# Side-chain swaps in a nanobody against a Microcystis transposase protein

The target was the transposase IS204/IS1001/IS1096/IS1165 zinc-finger domain-containing protein from Microcystis.

Target sequence, possibly a single domain: MWINFDQLLDLPNVTVVNYQKIAQTIFLKLALLNETIECPNCHQTLDRINHTEYNLVRDLSILGNRVYLEVPRRQFHCQKCQKYISERLSFMRLRQHHTIRLYIERGGRPSQPWSEKTAS

Starting nanobody, numbered sequentially along the chain: QVQLQESGGGLVQPGGSLRLSCTASESNIRIHRMGWYRQISGKERELVARIQVRNGRLDYSDSVKGRFTITRDNTKNTVYLQMNSLKRGDTAVYYCNARLVYRREVYTIWGQGTQVTVSS

Predicted structure:
């Protein structure tokens, strides 16, 4: 990859594994560098991925091009809690289709306390 | 298809030194993390030393701090572990480990292991 998208994006624990430009839109496929998460309930290290799906997430534009990130949404199994845990990413909120930084650029409120909702 | 080639293990007396090296076999890779784990007989594999490539962060286990030094050759896909002041408790199989991108995918790769034996 001749463009260093990792440095340009500056997002924690991600790397760009694919790039595609269609008209005025750039798609960057992300992979996650962390192999595990910590269960939010029991704090056990989880390494068993149950499911991964990709969502398109809008990020800040680059040189007039719209940017979408293909973000992996990993679900881990916690054997102790007998629950499936959706991985949380620091650069976006659950069930949102844009990065936090894009939300802020468009006048969003960054200081609201985080609250987690279960998927429905 | 990516392999890690380890060398430098062997037999040494307490207080002695060894230098381990590990090189990735492919040239078209992007390494994000590279380092060493060890397995002491009867115990689980544990981190020894690790370099995170993007920011240069070094992680050492408490048991080796001040005695072991990890370095990376920026011109090669190679890391070195300088092991000084070796103790009988350092006897283990040492494994190279890397987190890297190859052919648009992220992988965790382990070496075959090299035996380090500290005995008088």
């Amino acid at each position: 990859m001749w463009i260093n998208f990792d440095q340009l994006l500056d997002l924690p624990n991600v790397t760009v594994v694919n790039y595609q430009k269609i008209a005025q839109t750039i798609f960057l496929k992300l992979a996650l560098l962390n192999e595990t998460i910590e269960c939010p309930n029991c704090h056990q290290t989880l390494d068993r991925i149950n499911h991964t799906e990709y969502n398109l997430v809008r990020d800040l534009s680059i040189l007039g091009n719209r940017v979408y990130l293909e973000v992996p949404r990993r679900q881990f199994h916690c054997q102790k809690c007998q629950k499936y845990i959706s991985e949380r990413l620091s650069f976006m909120r659950l069930r949102q289709h844009h990065t936090i930084r894009l939300y802020i650029e468009r006048g969003g409120r960054p200081s609201q306390p985080w609250s987690e909702k279960t998927a429905s | 298809q990516v392999q890690l080639q380890e060398s430098g293990g062997g037999l040494v007396q307490p207080g002695g030194s060894l230098r381990l090296s590990c090189t990735a076999s492919e040239s078209n890779i992007r390494i994000h993390r590279m380092g060493w784990y060890r397995q002491i007989s009867g115990k689980e594999r544990e981190l020894v030393a690790r370099i995170q490539v993007r920011n240069g962060r070094l992680d050492y286990s408490d048991s080796v701090k001040g005695r072991f030094t990890i370095t990376r050759d920026n011109t090669k896909n190679t890391v070195y572990l300088q092991m000084n002041s070796l103790k009988r408790g350092d006897t283990a199989v040492y494994y190279c480990n890397a987190r890297l991108v190859y052919r648009r995918e992220v992988y965790t790769i382990w070496g075959q292991g090299t035996q380090v034996t500290v005995s008088s």

All structures and binding changes were predicted computationally, and none was confirmed by measurement.

## 1. T108N

Against the target, T108N in CDR3 made for a worse predicted binder than the starting design. The binder's Thr108 had both hydrogen-bonded to target Glu35 and rested against it, whereas asparagine kept only the bond. Binder Val106 also left target Ala31. Looser packing may have outweighed a new salt bridge between binder Arg99 and Glu35.

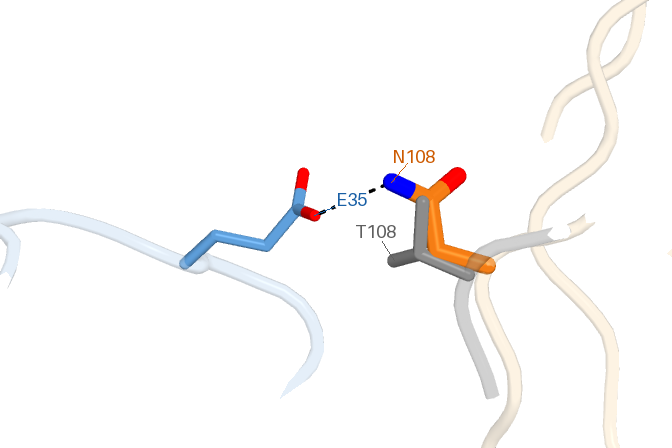
T108N beside target Glu35, with the old side chain gray, the new one orange and the target blue. In every panel, a dashed line is a polar contact in that particular model; the text goes by what most predictions agree on, which may be fewer bonds.

## 2. I29V

Following I29V in CDR1, predicted binding was essentially unaltered. Neither isoleucine nor valine made lasting contact with the target, so trimming one carbon presumably took nothing from the interface. The swap was not kept.

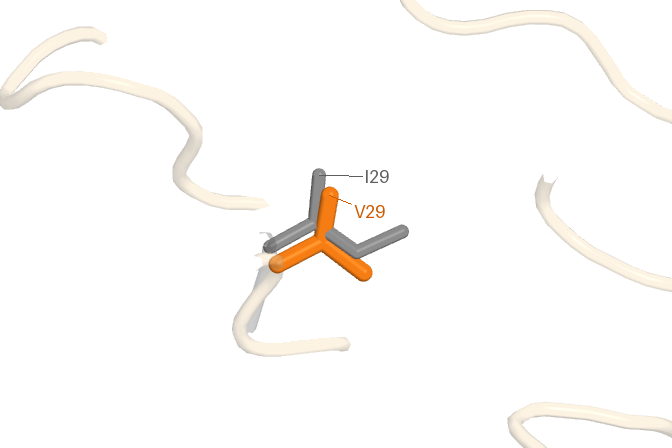
I29V, with no target residue near enough to draw.

## 3. R33V

Due to R33V in CDR1, the modelled interaction was severely undermined. The binder's Arg33 had formed a salt bridge with target Glu35, which a short, neutral valine cannot do. Losing it may have mattered, but the candidate could not be placed reliably on the target, so the cause remained uncertain.

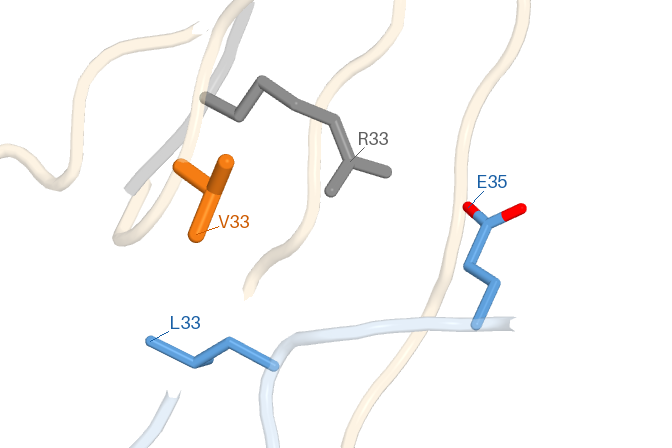
R33V with target Leu33 and Glu35.

## 4. T108A

T108A made for a far worse predicted binder, with no dependable binding geometry. Alanine lacks the hydroxyl that the binder's threonine could offer target Glu35. Since asparagine had kept a hydrogen bond and cost less, a donor facing that carboxylate seemed important.

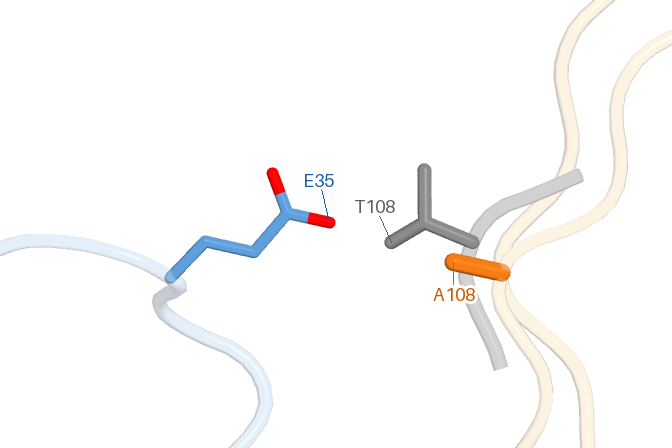
T108A next to target Glu35.

## 5. R54Y

Following R54Y in CDR2, computed binding was sharply reduced. The binder's Arg54 had hydrogen-bonded to the backbone of target Leu11. A rigid ring may have been unable to follow the path of the flexible arginine, although no trustworthy complex emerged to show this.

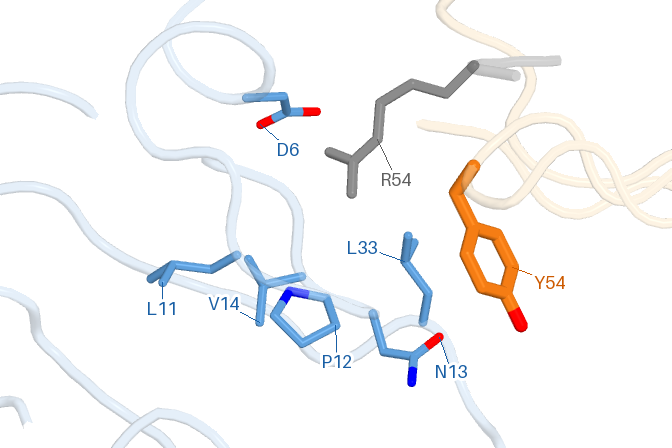
R54Y among target Asp6, Leu11, Pro12, Asn13, Val14 and Leu33.

## 6. R30Y

Due to R30Y in CDR1, the predicted interaction was badly weakened. The binder's Arg30 had joined a salt bridge to target Asp6 with hydrogen bonds to target Thr15 and the Val16 backbone. Tyrosine has neither the charge nor the spread of donors for that job, which may explain why the candidate found no convincing orientation. The starting nanobody remained the best design so far.

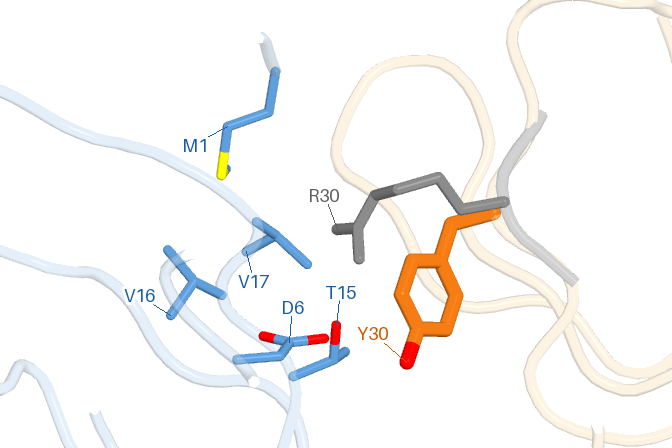
R30Y laid onto the earlier design's pose, with target Met1, Asp6, Thr15, Val16 and Val17.

## 7. H32A

Against the target, H32A in CDR1 made for a better predicted binder. The binder's His32 had hydrogen-bonded to target Thr15 and lain against Thr15 and Leu33, while alanine simply touched Thr15.

The nanobody also shifted. Its Gln52 reached the target's Leu11 backbone and Pro12, and its Arg33 traded the Glu35 salt bridge for contact with target Leu33. Binder Arg54 let go of Leu11. Removing the ring probably allowed a better overall seating that repaid these losses. This candidate became the best design so far.

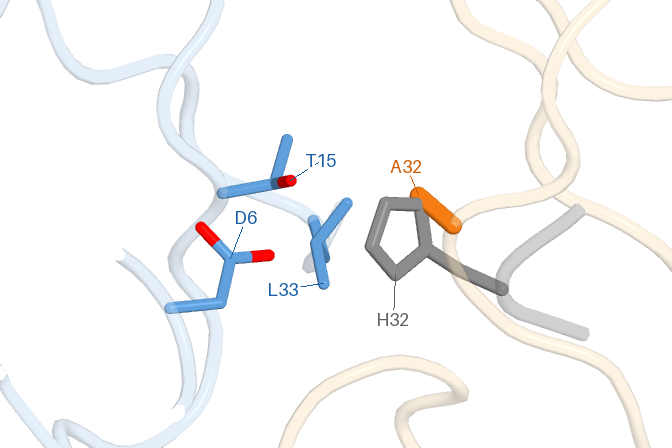
H32A with target Asp6, Thr15 and Leu33.

## 8. R33A

Following R33A, predicted binding was about the same as with H32A alone. Alanine lost the arginine's hydrogen bond to the target Leu33 backbone but still touched that residue, and binder Arg50 moved against target Leu33 and Asn34, perhaps compensating. The costly valine swap had been made before the shift, so either the seating or valine's branched shape could explain the contrast. Arg33 stayed in the binder.

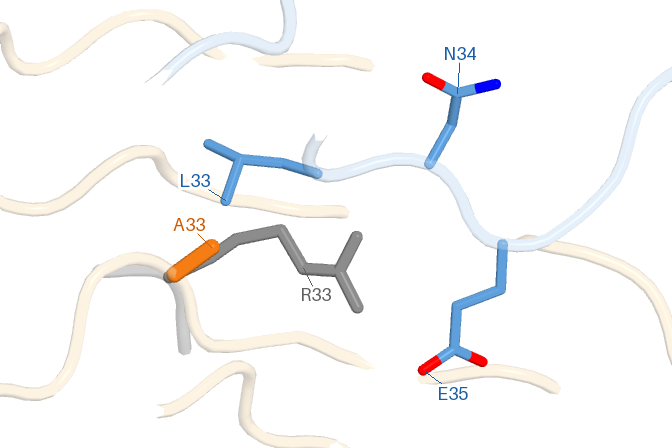
R33A near target Leu33, Asn34 and Glu35.

## 9. R99L

Due to R99L in CDR3, the modelled interaction was undermined. The binder's Arg99 had hydrogen-bonded to the backbone of target Leu32 and Leu33 and paired with target Glu35. Leucine retained only nonpolar contact with Leu33. Binder Gln52 also lost its hold on target Leu11 and Pro12, so despite some new packing elsewhere, the cost may have come partly from disturbing CDR2. The swap was dropped.

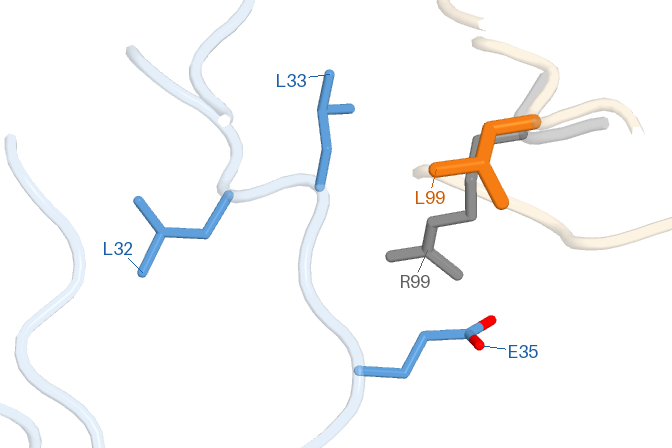
R99L facing target Leu32, Leu33 and Glu35.

## 10. R104N

R104N in CDR3 made for a better binder in the prediction. The binder's Arg104 had lain along target Val17 and Asn18 and hydrogen-bonded to the latter, whereas asparagine touched only Val17.

The gains appeared in CDR1, where Ala32 met target Leu33 and Arg33 formed hydrogen bonds to target Asn13 and Asn34. Binder Thr108 eased away from target Glu35 but kept its hydrogen bond. The shorter side chain may have let CDR1 settle more closely. The best design so far now carried H32A and R104N.

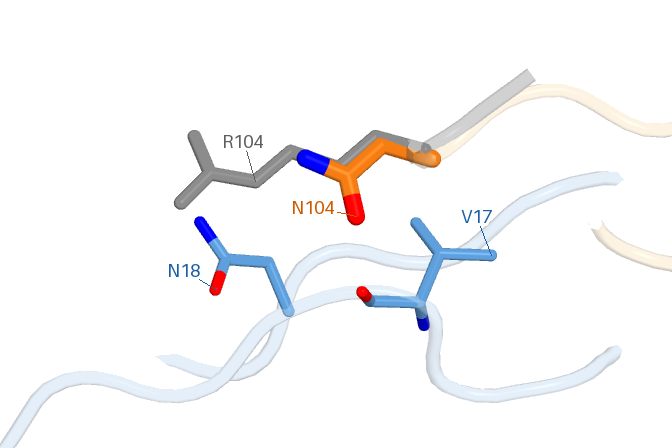
R104N beside target Val17 and Asn18.

## 11. R57V

Following R57V in CDR2, computed binding was reduced. The binder's Arg57 had stretched along target Asp10, Leu11 and Pro12, making a salt bridge to Asp10 and a hydrogen bond to its backbone. Valine reached only Pro12 and was probably too short to cover this loop. Arginine was retained.

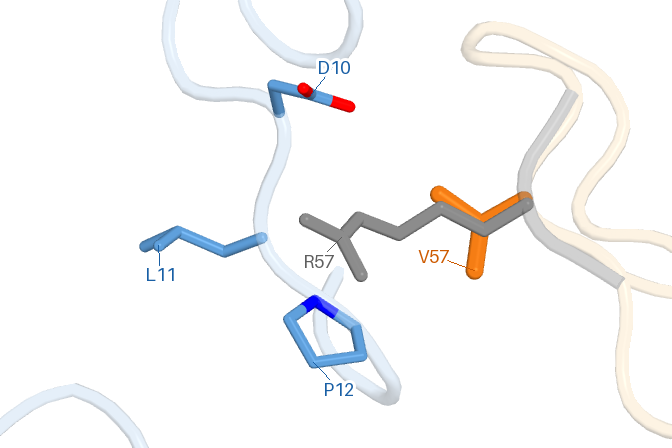
R57V with target Asp10, Leu11 and Pro12.

## 12. R33K

Due to R33K, the predicted interaction was greatly weakened. Lysine preserved the charge and the contacts with target Asn13 and Leu33 but lost the hydrogen bond to target Asn34. Binder Arg50 lost its own bond to Asn34, and binder Gln52 came off target Pro12. Arginine's broad guanidinium group may by now have been organizing a network that charge alone could not sustain, though these changes seemed modest for so large a penalty.

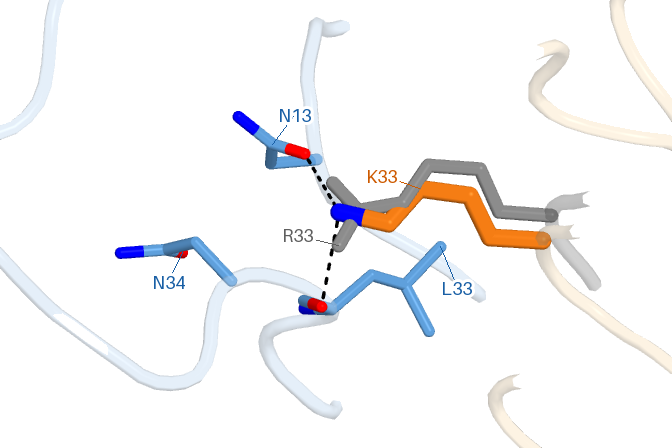
R33K against target Asn13, Leu33 and Asn34.

## 13. R33Y

Against the target, R33Y made for a much worse predicted binder. The ring leaned on target Leu33 but reproduced none of the arginine's hydrogen bonds, and binder Gln52 lost its bond to the target Leu11 backbone. Alanine had been tolerated before Arg33 engaged target Asn13 and Asn34, which suggested that this position's demands depended on the rest of the design.

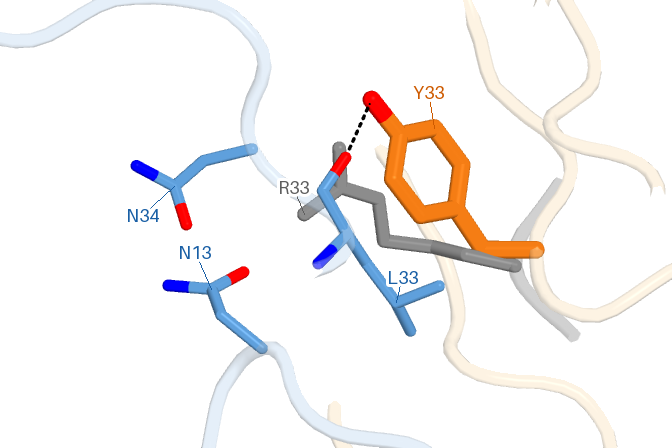
R33Y with target Asn13, Leu33 and Asn34.

## 14. R99I

Following R99I, modelled binding was practically unaltered. Like leucine, isoleucine gave up the arginine's polar contacts and stayed against target Leu33. This time, however, binder Gln52 held its place, while binder Asn104 and Thr108 gained contact with target Asn18 and Glu35, respectively. That may have balanced the loss. Because leucine had been tried before R104N, side-chain shape could not be separated from background. The swap was not adopted.

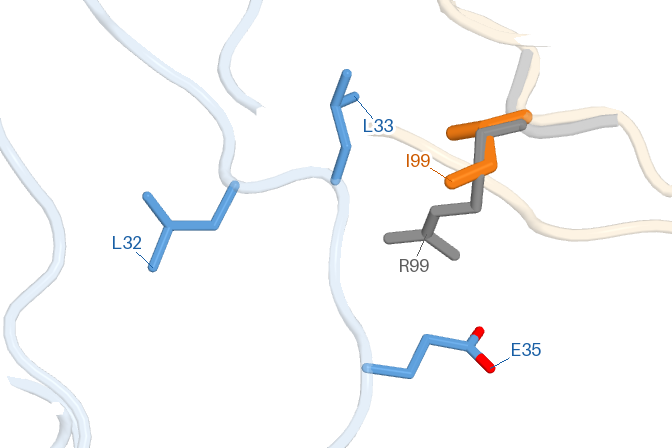
R99I near target Leu32, Leu33 and Glu35.

## 15. R54H

With R54H, the predicted interaction was largely undisturbed. In the best design so far, binder Arg54 lay against target Asn4 and Asp6 and bonded to Asn4 through its own backbone. Histidine kept that bond and the Asp6 contact and also touched target Trp2, perhaps offsetting the loss of binder Arg30's salt bridge to Asp6. Arginine remained at position 54.

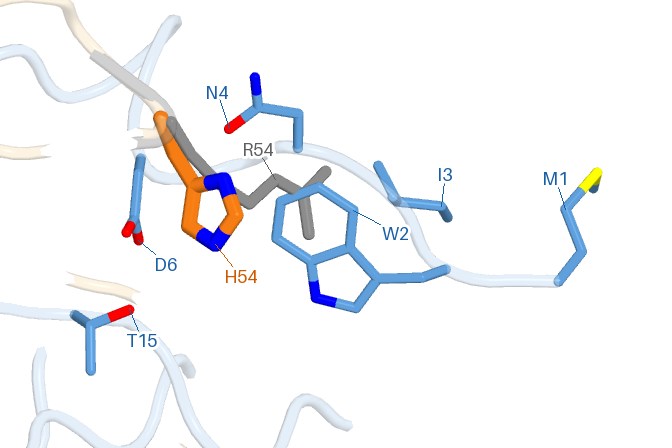
R54H among target Met1, Trp2, Ile3, Asn4, Asp6 and Thr15.

## 16. R54Y with H32A and R104N

R54Y, made now in the best design so far, gave a worse predicted binder. The backbone bond to target Asn4 and the contact with Asp6 survived. Farther away, binder Arg33 lost its bonds to target Asn13 and Asn34, and binder Arg50 also released Asn34. Tyrosine, bulkier than histidine, may have nudged the nanobody out of register, though the penalty was milder than in the starting design.

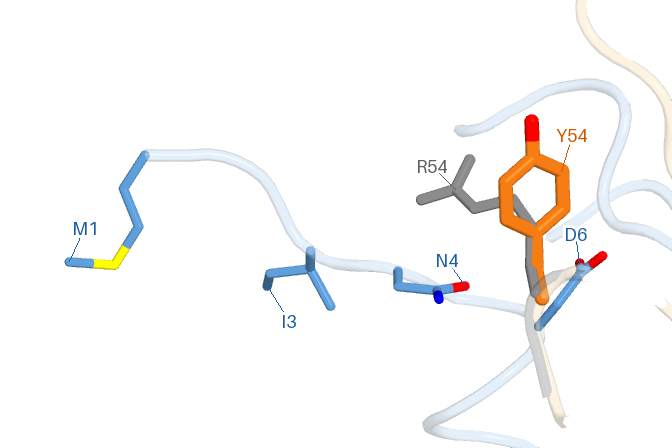
R54Y beside target Met1, Ile3, Asn4 and Asp6.

## 17. Q52Y

Following Q52Y in CDR2, predicted binding was reduced. The binder's Gln52 had hydrogen-bonded to the backbone of target Leu11, Asn13 and Val14 while nestling against Pro12 and Leu33. Tyrosine managed only a bond to Asn13 and contact with Leu33, and binder Arg33 turned from target Asn13 and Asn34 to Glu35. A slim amide that both donates and accepts hydrogen bonds probably suited this exposed backbone better than a ring.

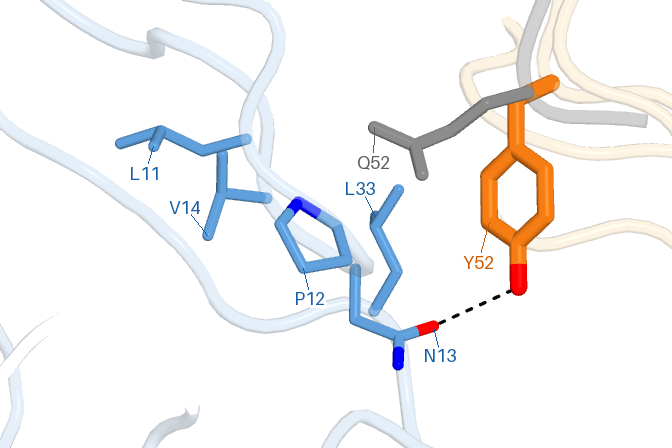
Q52Y with target Leu11, Pro12, Asn13, Val14 and Leu33.

## 18. R57I

With R57I, the computed interaction was essentially undisturbed. Isoleucine lost all of the arginine's contacts with target Asp10 but covered both Leu11 and Pro12. Valine had missed Leu11, and both swaps had separated binder Ala32 from target Leu33, so reaching Leu11 seemed to matter more than keeping the salt bridge. The swap was not carried forward.

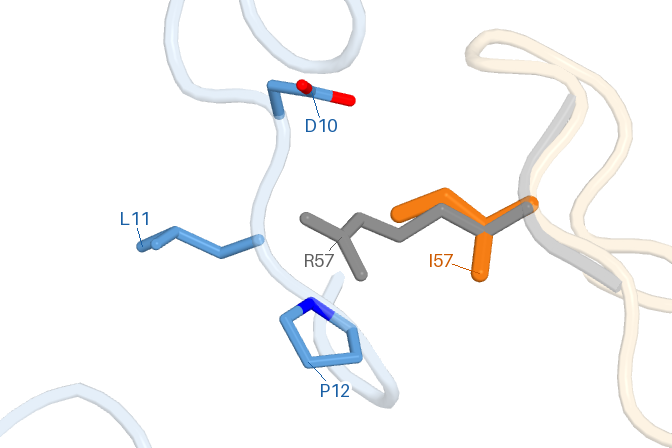
R57I along target Asp10, Leu11 and Pro12.

## The final design and what the target favored

The best design overall carried H32A and R104N. It was predicted to bind far better than the starting nanobody, and its interface was modelled with confidence.

Final sequence: QVQLQESGGGLVQPGGSLRLSCTASESNIRIARMGWYRQISGKERELVARIQVRNGRLDYSDSVKGRFTITRDNTKNTVYLQMNSLKRGDTAVYYCNARLVYRNEVYTIWGQGTQVTVSS

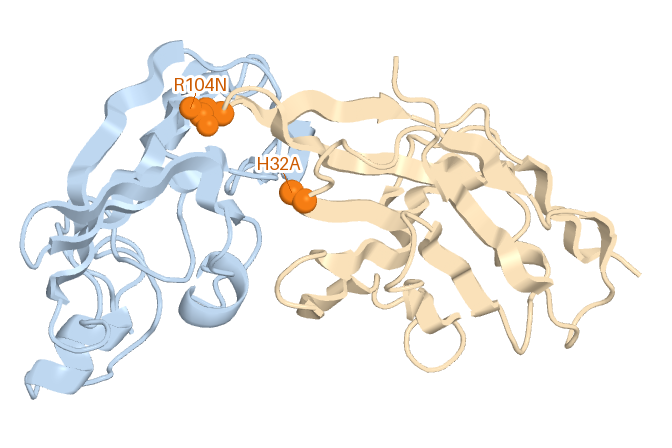
The whole final complex, with the target pale blue, the binder pale orange and the side chains changed by H32A and R104N as orange spheres.

The predictions favored a binder whose polar side chains reached the target's exposed backbone and loop asparagines. In CDR1 this meant Arg30, facing target Asp6, Thr15 and Val16, and Arg33, spanning target Asn13 and Asn34 in the final seating. In CDR2 it meant the amide of Gln52 along the target backbone from Leu11 to Val14. In CDR3, a small hydrogen-bond donor at 108 suited target Glu35, with threonine the best of those tried. Binder Val101 and Val106 added nonpolar contact with target Val17 and Ala31 but were never varied.

Smaller residues were favored at binder positions 32 and 104, where alanine and asparagine each gave up local contacts and apparently improved the fit elsewhere. Charge was dispensable at 54, 57 and 99 when each was changed alone in the final design. Histidine served at 54, and isoleucine served at 57 against target Leu11 and Pro12, or at 99 against target Leu33.

The predictions disfavored tyrosine at binder positions 30, 33, 52 and 54, valine or lysine at 33, valine at 57, leucine at 99, and alanine or asparagine at 108, each in the background where it was tried. Overall, they favored keeping the hydrogen-bond network of CDR1 and CDR2 intact and avoiding bulk that might displace it.